Biochemist: The target is a helix-turn-helix transcriptional regulator from a Myxococcales bacterium.

Target sequence: MPTVEPEELRARVAQRIRELAKRKGLALTRLADEAEVSRAHLWTILNGESAASIDFLAKLAKVLAVDPDELVRRHRKPRSPS

Starting minibinder sequence: GIEELERLVETDPREFMRVLLRTVLAASRSDDPALLRFLEALVRIFRRFVREEKRLAAAGLPTISSPDEIDVQHDFLGFAEDSLAKIERRNQ

In silico complex, binder last:
Amino acid sequence: MPTVEPEELRARVAQRIRELAKRKGLALTRLADEAEVSRAHLWTILNGESAASIDFLAKLAKVLAVDPDELVRRHRKPRSPS
Amino acid sequence: GIEELERLVETDPREFMRVLLRTVLAASRSDDPALLRFLEALVRIFRRFVREEKRLAAAGLPTISSPDEIDVQHDFLGFAEDSLAKIERRNQ
């Protein structure tokens, strides 16, 4: 059975937050403000210094307009279809 | 020393960002002038690094960090600068 180490999952979450914010043209510091989370807290998560709670992820997902599972999934879909 | 930090930002920018973040958090909780001076030095080093990376990227020249990471670094620099300004005002 495949497993993931906690640090790998934290890195995945950090990368997904960066990708989704970039897609919306939203600075990461502004994402924190709009989600009503601490800027410092967000940066600790983005820098791998702490783990995001489920409540924290839900607040980010709301601003990013995604289901919270998008923040823990490894993928780059959907591509822009034509 | 300063030379070691200047080397660190080029060899491991992510670790430099962790040190800078830890220093922001520590300086937020302390009025130690040595800690504030250390934070100021880290912000100056990081600002110079990010500016040079952005200049090289704009010129189509090789950069240490990827374009996506440079964007993150620039955003983090803004956070660090805002944090430093708040701490400086508190200490006046």

Structural biologist: The structures and outcomes here are computed predictions, plausible but unverified by measurement.

Biochemist: How does a binder with p.Leu21Lys and p.Asp75Thr fare against the starting design?

Structural biologist: Far worse, by prediction, with no reliable placement on the target. The binder's Leu21 ordinarily rests against target Trp43, Thr44 and Asn47, while its Asp75 hydrogen-bonds to the backbone of target Leu28 and Thr29. Lysine brings charge to a nonpolar contact and threonine removes a carboxylate, so either could be responsible. The start remains the working design.

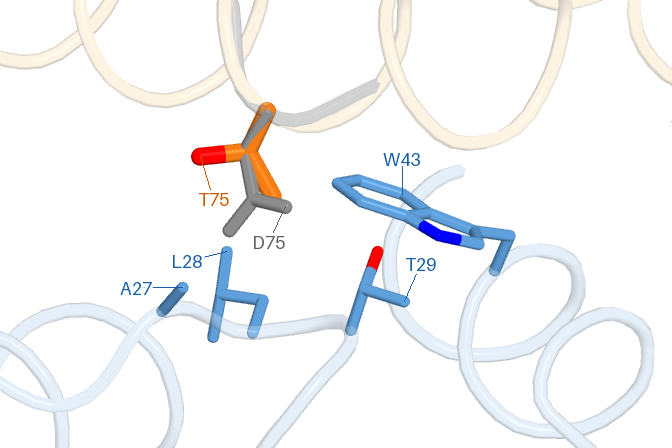
Position 75 with p.Asp75Thr, overlaid on the earlier pose near target Ala27, Leu28, Thr29 and Trp43, with the old side chain gray, the new one orange and target residues blue. These views use one predicted model apiece and draw its polar contacts as dashes; the discussion ignores those that don't recur across predictions.

Biochemist: Should p.Arg14Gln and p.Arg44Glu go forward?

Structural biologist: Yes; they are predicted to boost binding, and both join the working design. Binder Arg14 has no stable contact, whereas glutamine's amide hydrogen-bonds to target Asn47. Binder position 44 makes no lasting contact either way. The new bond may help, but the mutations' contributions can't be separated.

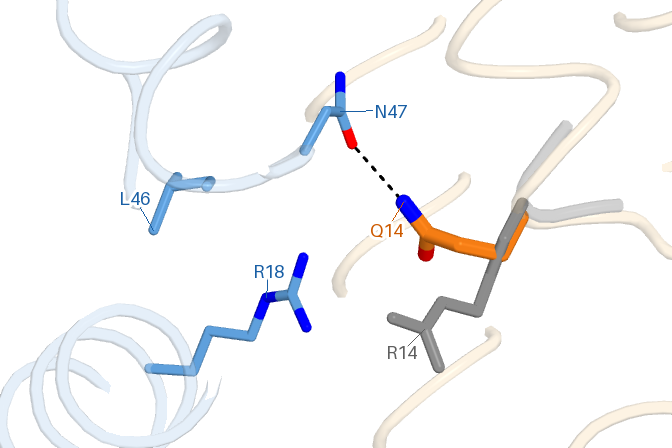
The p.Arg14Gln site beside target Arg18, Leu46 and Asn47.

Biochemist: Do p.Arg18Ser, p.Leu21Ile and p.Arg22Phe leave the target bound more firmly?

Structural biologist: No, much less firmly in the prediction, which yields no dependable complex. Binder Arg18 normally hydrogen-bonds to the backbone of target Asn47, and binder Arg22 forms a salt bridge with target Glu49. Removing both positive charges probably costs that grip, and isoleucine may fit differently against target Trp43.

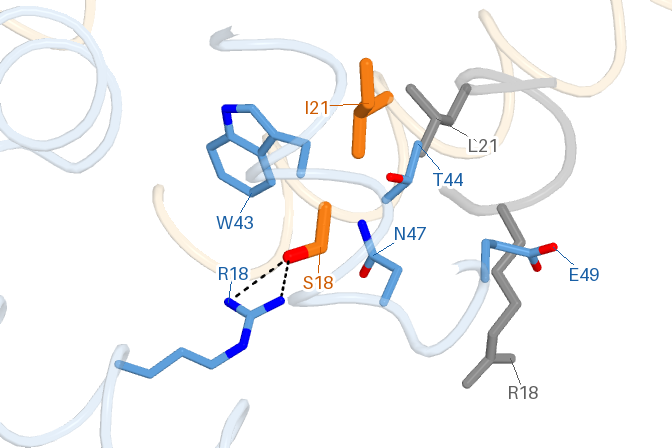
The p.Leu21Ile and p.Arg18Ser sites with target Trp43, Thr44, Asn47 and Glu49.

Biochemist: Does combining p.Asp75Ser and p.Phe76Asn enhance binding?

Structural biologist: No, it sharply reduces predicted binding, and the binder shifts. Ser75 hydrogen-bonds to target Arg18 instead of Leu28 and Thr29. Asn76 still touches target Trp43, as the phenylalanine does, and hydrogen-bonds to it and Asn47. Meanwhile, binder Arg18 loses its bond to target Asn47. The new contacts apparently don't compensate for the original arrangement.

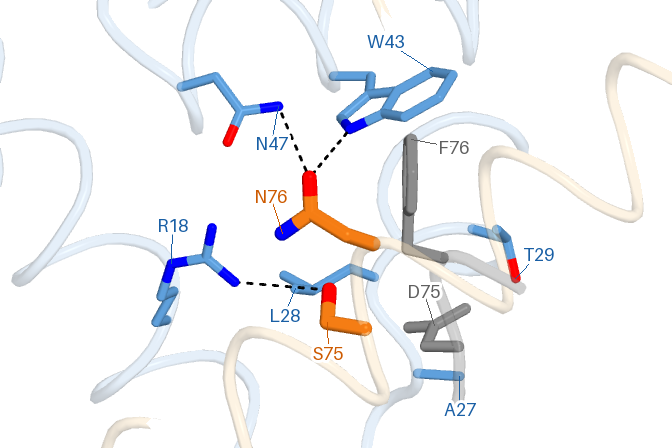
The p.Asp75Ser and p.Phe76Asn sites with target Arg18, Leu28, Thr29, Trp43 and Asn47.

Biochemist: How does p.Val72Glu compare with the working design?

Structural biologist: It fares better in the prediction, so it is kept. Valine, on the binder's fourth helix, lies against target Leu28 and Trp43. Glutamate retains those contacts and adds a salt bridge with target Arg18. Its methylene groups can supply packing while its tip meets the positive charge, which likely explains the gain.

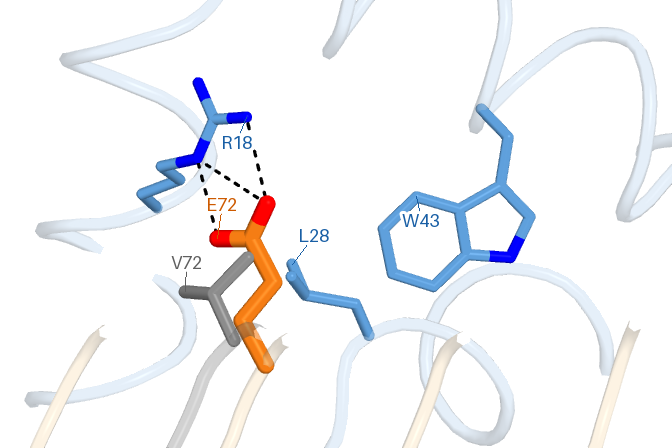
The p.Val72Glu site among target Arg18, Leu28 and Trp43.

Biochemist: Are p.Leu25Ala and p.Asp75Ala worth adopting?

Structural biologist: No; they are expected to undermine binding severely. Binder Leu25 only grazes target Ala40 and Thr44, and alanine loses even that. Ala75 still touches target Trp43, but its methyl group cannot hydrogen-bond to Leu28 or Thr29. That looks like the greater loss, although this round doesn't isolate it.

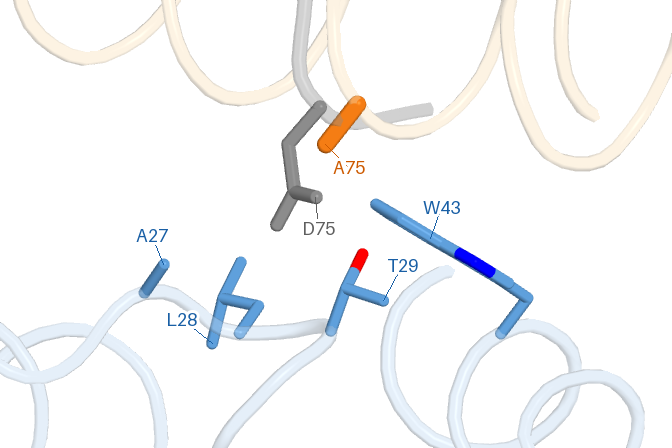
The p.Asp75Ala site near target Ala27, Leu28, Thr29 and Trp43.

Biochemist: Is the target held more firmly with p.Arg18Pro, p.Glu72Leu and p.Phe79Met?

Structural biologist: No, far less firmly by prediction, and the binder's placement becomes uncertain. Proline can disrupt the binder's second helix and lacks arginine's reach to target Asn47. Leucine cannot form a salt bridge with target Arg18, and methionine replaces the ring lying against target Arg39, Ala40 and Trp43. Any of these could hurt.

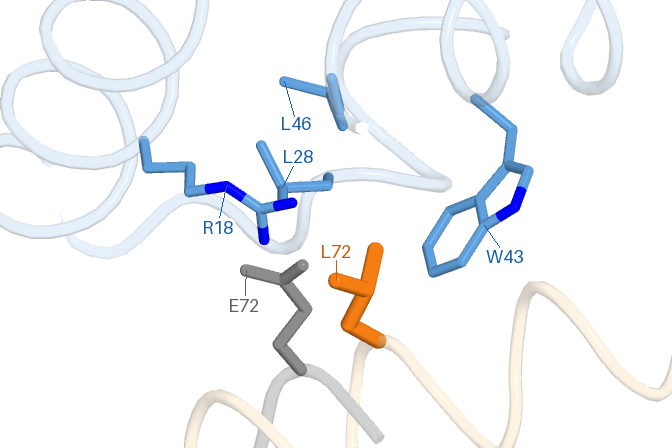
The p.Glu72Leu site with target Arg18, Leu28, Trp43 and Leu46.

Biochemist: Do p.Gln14Arg, p.Ser66Thr and p.Ala80Val enhance binding?

Structural biologist: Yes, they enhance predicted binding, and all enter the working design. Binder Gln14 by now only brushes target Leu46. The restored arginine hydrogen-bonds to target Asn47, despite sitting near the like charge of target Arg18. Binder positions 66, in a loop, and 80, in the fourth helix, have no persistent target contact before or after. Since swaps in both directions at position 14 accompany gains, neither residue is clearly superior.

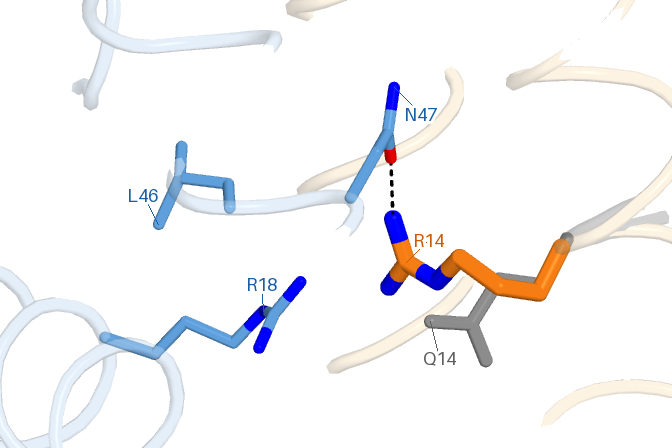
The p.Gln14Arg site beside target Arg18, Leu46 and Asn47.

Biochemist: How does the variant with p.Arg18Gln and p.Phe79Arg fare?

Structural biologist: Much worse, with no trustworthy complex predicted. Neutral glutamine cannot keep the salt bridge that binder Arg18 makes here with target Glu49. Arginine at 79 replaces an aromatic contact and would put positive charge beside target Arg39. Both are plausible causes.

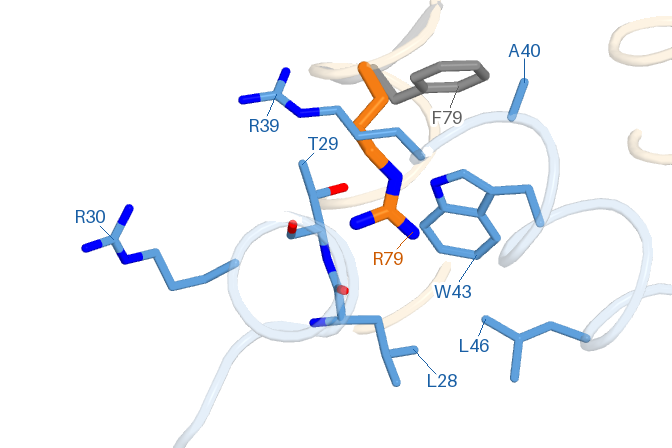
The p.Phe79Arg site, overlaid on the earlier pose near target Arg39, Ala40 and Trp43.

Biochemist: Should p.Arg14His, p.Leu21Tyr and p.Arg22Gln be carried forward?

Structural biologist: No; they seem to undermine predicted binding badly, leaving no convincing pose. Histidine may fall short of target Asn47, tyrosine may crowd leucine's place against target Trp43 and Thr44, and glutamine lacks the charge to pair with target Glu49. Their separate effects are unknown.

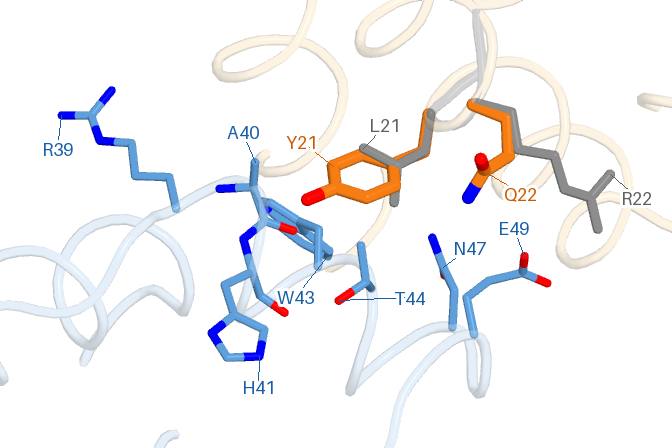
The p.Leu21Tyr and p.Arg22Gln sites, overlaid on the earlier pose near target Trp43, Thr44, Asn47 and Glu49.

Biochemist: I'm curious whether p.Phe38Glu and p.Ser83Thr give a firmer hold.

Structural biologist: Yes, the predicted hold is firmer, and the working design takes both. These positions, on the binder's third and fourth helices, make no sustained target contact with either the old or new residues, so the contacts don't explain the improvement.

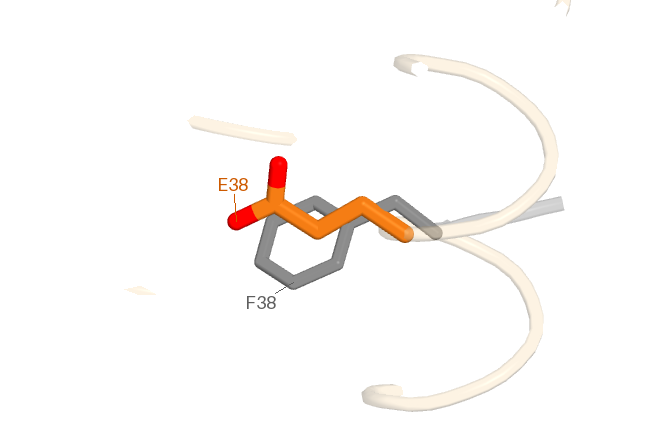
The p.Phe38Glu site, with no target residue close enough to draw.

Biochemist: Is binding enhanced by p.Arg14Gln, p.Glu52Arg and p.Glu72Val?

Structural biologist: No, predicted binding falls steeply. Binder Gln14 keeps the hydrogen bond to target Asn47, and position 52 has no regular contact either way. Val72 still lies against target Arg18, Leu28 and Trp43, but the salt bridge is gone. That loss is the likeliest cause, given the earlier gain from glutamate alone.

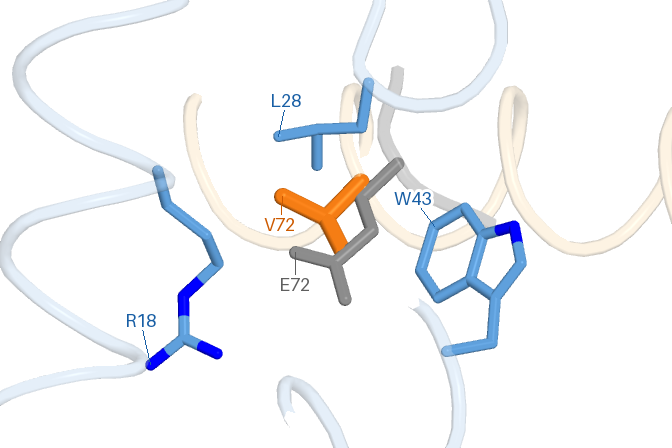
The p.Glu72Val site among target Arg18, Leu28 and Trp43.

Biochemist: How do p.Asp75Leu and p.Phe79Ile compare with the working design?

Structural biologist: They fare far worse, and the prediction gives no credible arrangement. Leucine is near aspartate in size but cannot accept hydrogen bonds from target Leu28 and Thr29. Isoleucine lacks phenylalanine's flat face for target Trp43 and its neighbors. Both may contribute.

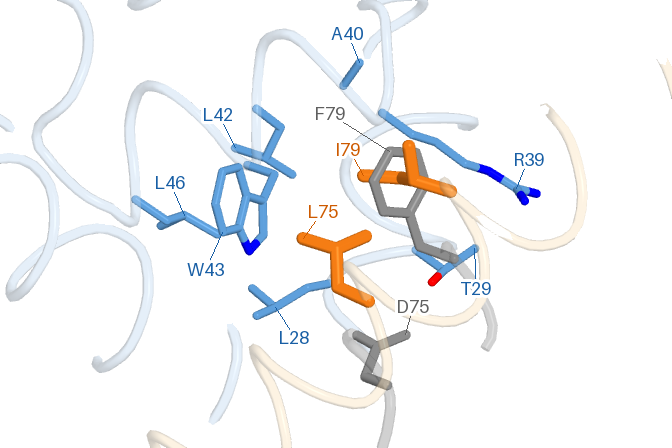
The p.Asp75Leu and p.Phe79Ile sites with target Leu28, Thr29, Arg39, Ala40 and Trp43.

Biochemist: Should p.Asp75Ile go forward on its own?

Structural biologist: No; it is predicted to weaken binding drastically, with no well-defined complex. Here the loss traces to binder position 75 alone. Aspartate's carboxylate suits the exposed backbone NH groups expected at the start of a target helix, around Leu28 and Thr29. A branched hydrocarbon would presumably cover them without satisfying them.

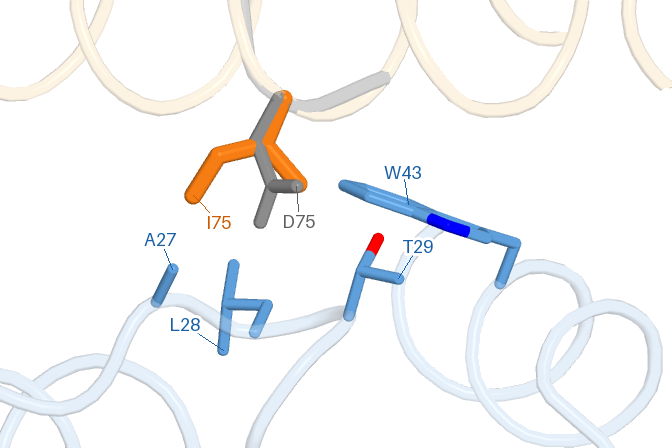
The p.Asp75Ile site, overlaid on the earlier pose near target Ala27, Leu28, Thr29 and Trp43.

Biochemist: Does p.Asp75Tyr leave the target bound more firmly?

Structural biologist: No, far less firmly in the prediction, again without a reliable pose. Tyrosine can hydrogen-bond, but its hydroxyl sits beyond a bulky ring, probably too far out to replace aspartate's bonds to target Leu28 and Thr29.

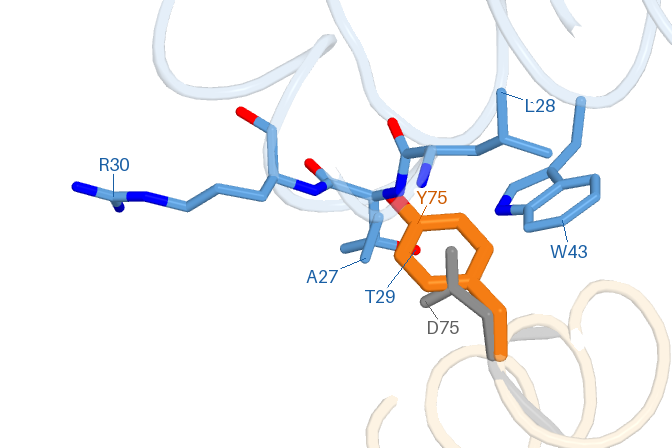
The p.Asp75Tyr site, overlaid on the earlier pose near target Leu28, Thr29, Arg30 and Trp43.

Biochemist: Does p.Asp75Ser by itself enhance binding?

Structural biologist: No, it reduces predicted binding, though less severely than isoleucine or tyrosine. Serine still touches target Trp43 but loses the bonds to Leu28 and Thr29, and binder Asp82 loses its salt bridge with target Arg39. A small polar residue seems easier to accommodate, yet cannot do the carboxylate's job.

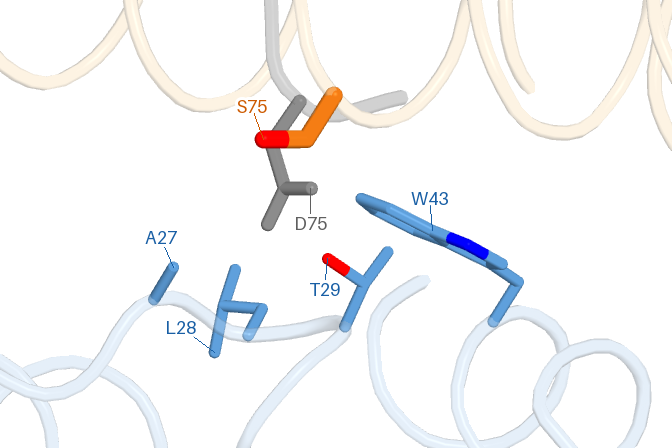
The p.Asp75Ser site near target Ala27, Leu28, Thr29 and Trp43.

Biochemist: How does the binder fare with p.Arg14Gln, p.Ala57Glu and p.Glu72Val?

Structural biologist: Far worse, by prediction. Binder Gln14 retains the bond to target Asn47, and position 57 has no consistent contact before or after. Val72 again forfeits the salt bridge with target Arg18, and binder Asp75 no longer packs against target Thr29. This reinforces the case for glutamate at 72, though both reversions to valine also carry Gln14.

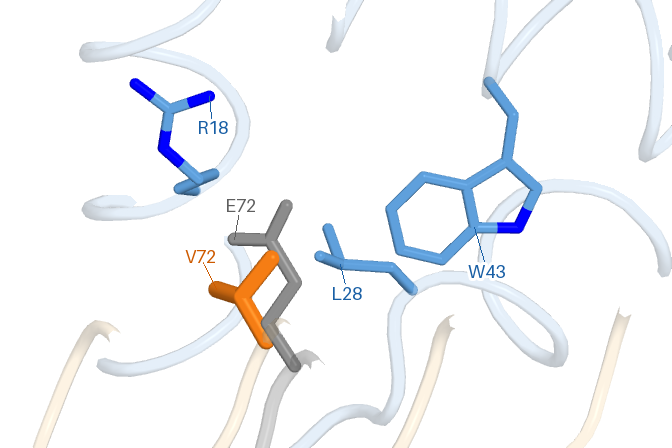
The p.Glu72Val site beside target Arg18, Leu28 and Trp43.

Biochemist: Which design is best overall?

Structural biologist: The working design formed by adding p.Phe38Glu and p.Ser83Thr. It also carries p.Arg44Glu, p.Ser66Thr, p.Val72Glu and p.Ala80Val, with position 14 back to arginine. It is predicted to bind far better than the start, and its interface is modelled with confidence.

Final sequence: GIEELERLVETDPREFMRVLLRTVLAASRSDDPALLRELEALVEIFRRFVREEKRLAAAGLPTISTPDEIDEQHDFLGFVEDTLAKIERRNQ

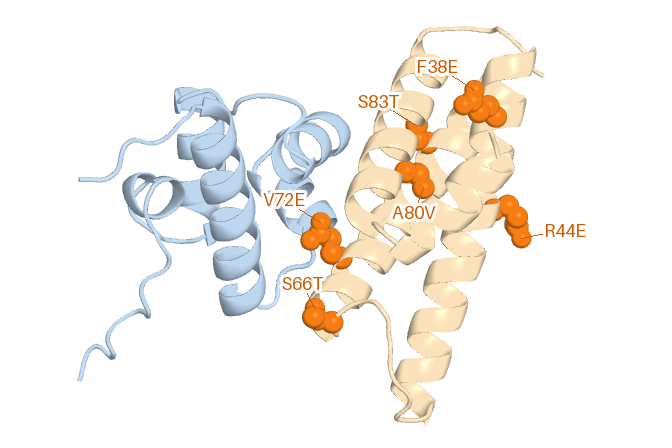
The whole final complex, with the target pale blue, the binder pale orange and side chains that differ from the start as orange spheres.

Biochemist: What does this target want from a binder?

Structural biologist: The predictions favor nonpolar packing around target Trp43, bordered by matched charges. The best evidence is for two acidic residues on the binder's fourth helix: Asp75, which hydrogen-bonds to target Leu28 and Thr29, and Glu72, which pairs with target Arg18. Binder Leu21, Phe76 and Phe79 supply aliphatic and aromatic packing against Trp43. On the second helix, binder Arg14 and Arg18 reach target Asn47, and Arg22 pairs with target Glu49. Those packing residues and arginines are altered only in combinations, so their individual importance is less certain. Binder Asp68 and Asp82 meet target Lys22 and Arg39, but are never varied.

The predictions argue against replacing the binder's Asp75, especially with something bulky or nonpolar, and against removing the negative charge at 72. More tentatively, they discourage stripping positive charge from binder positions 18 and 22, or putting charged side chains at 21 and 79.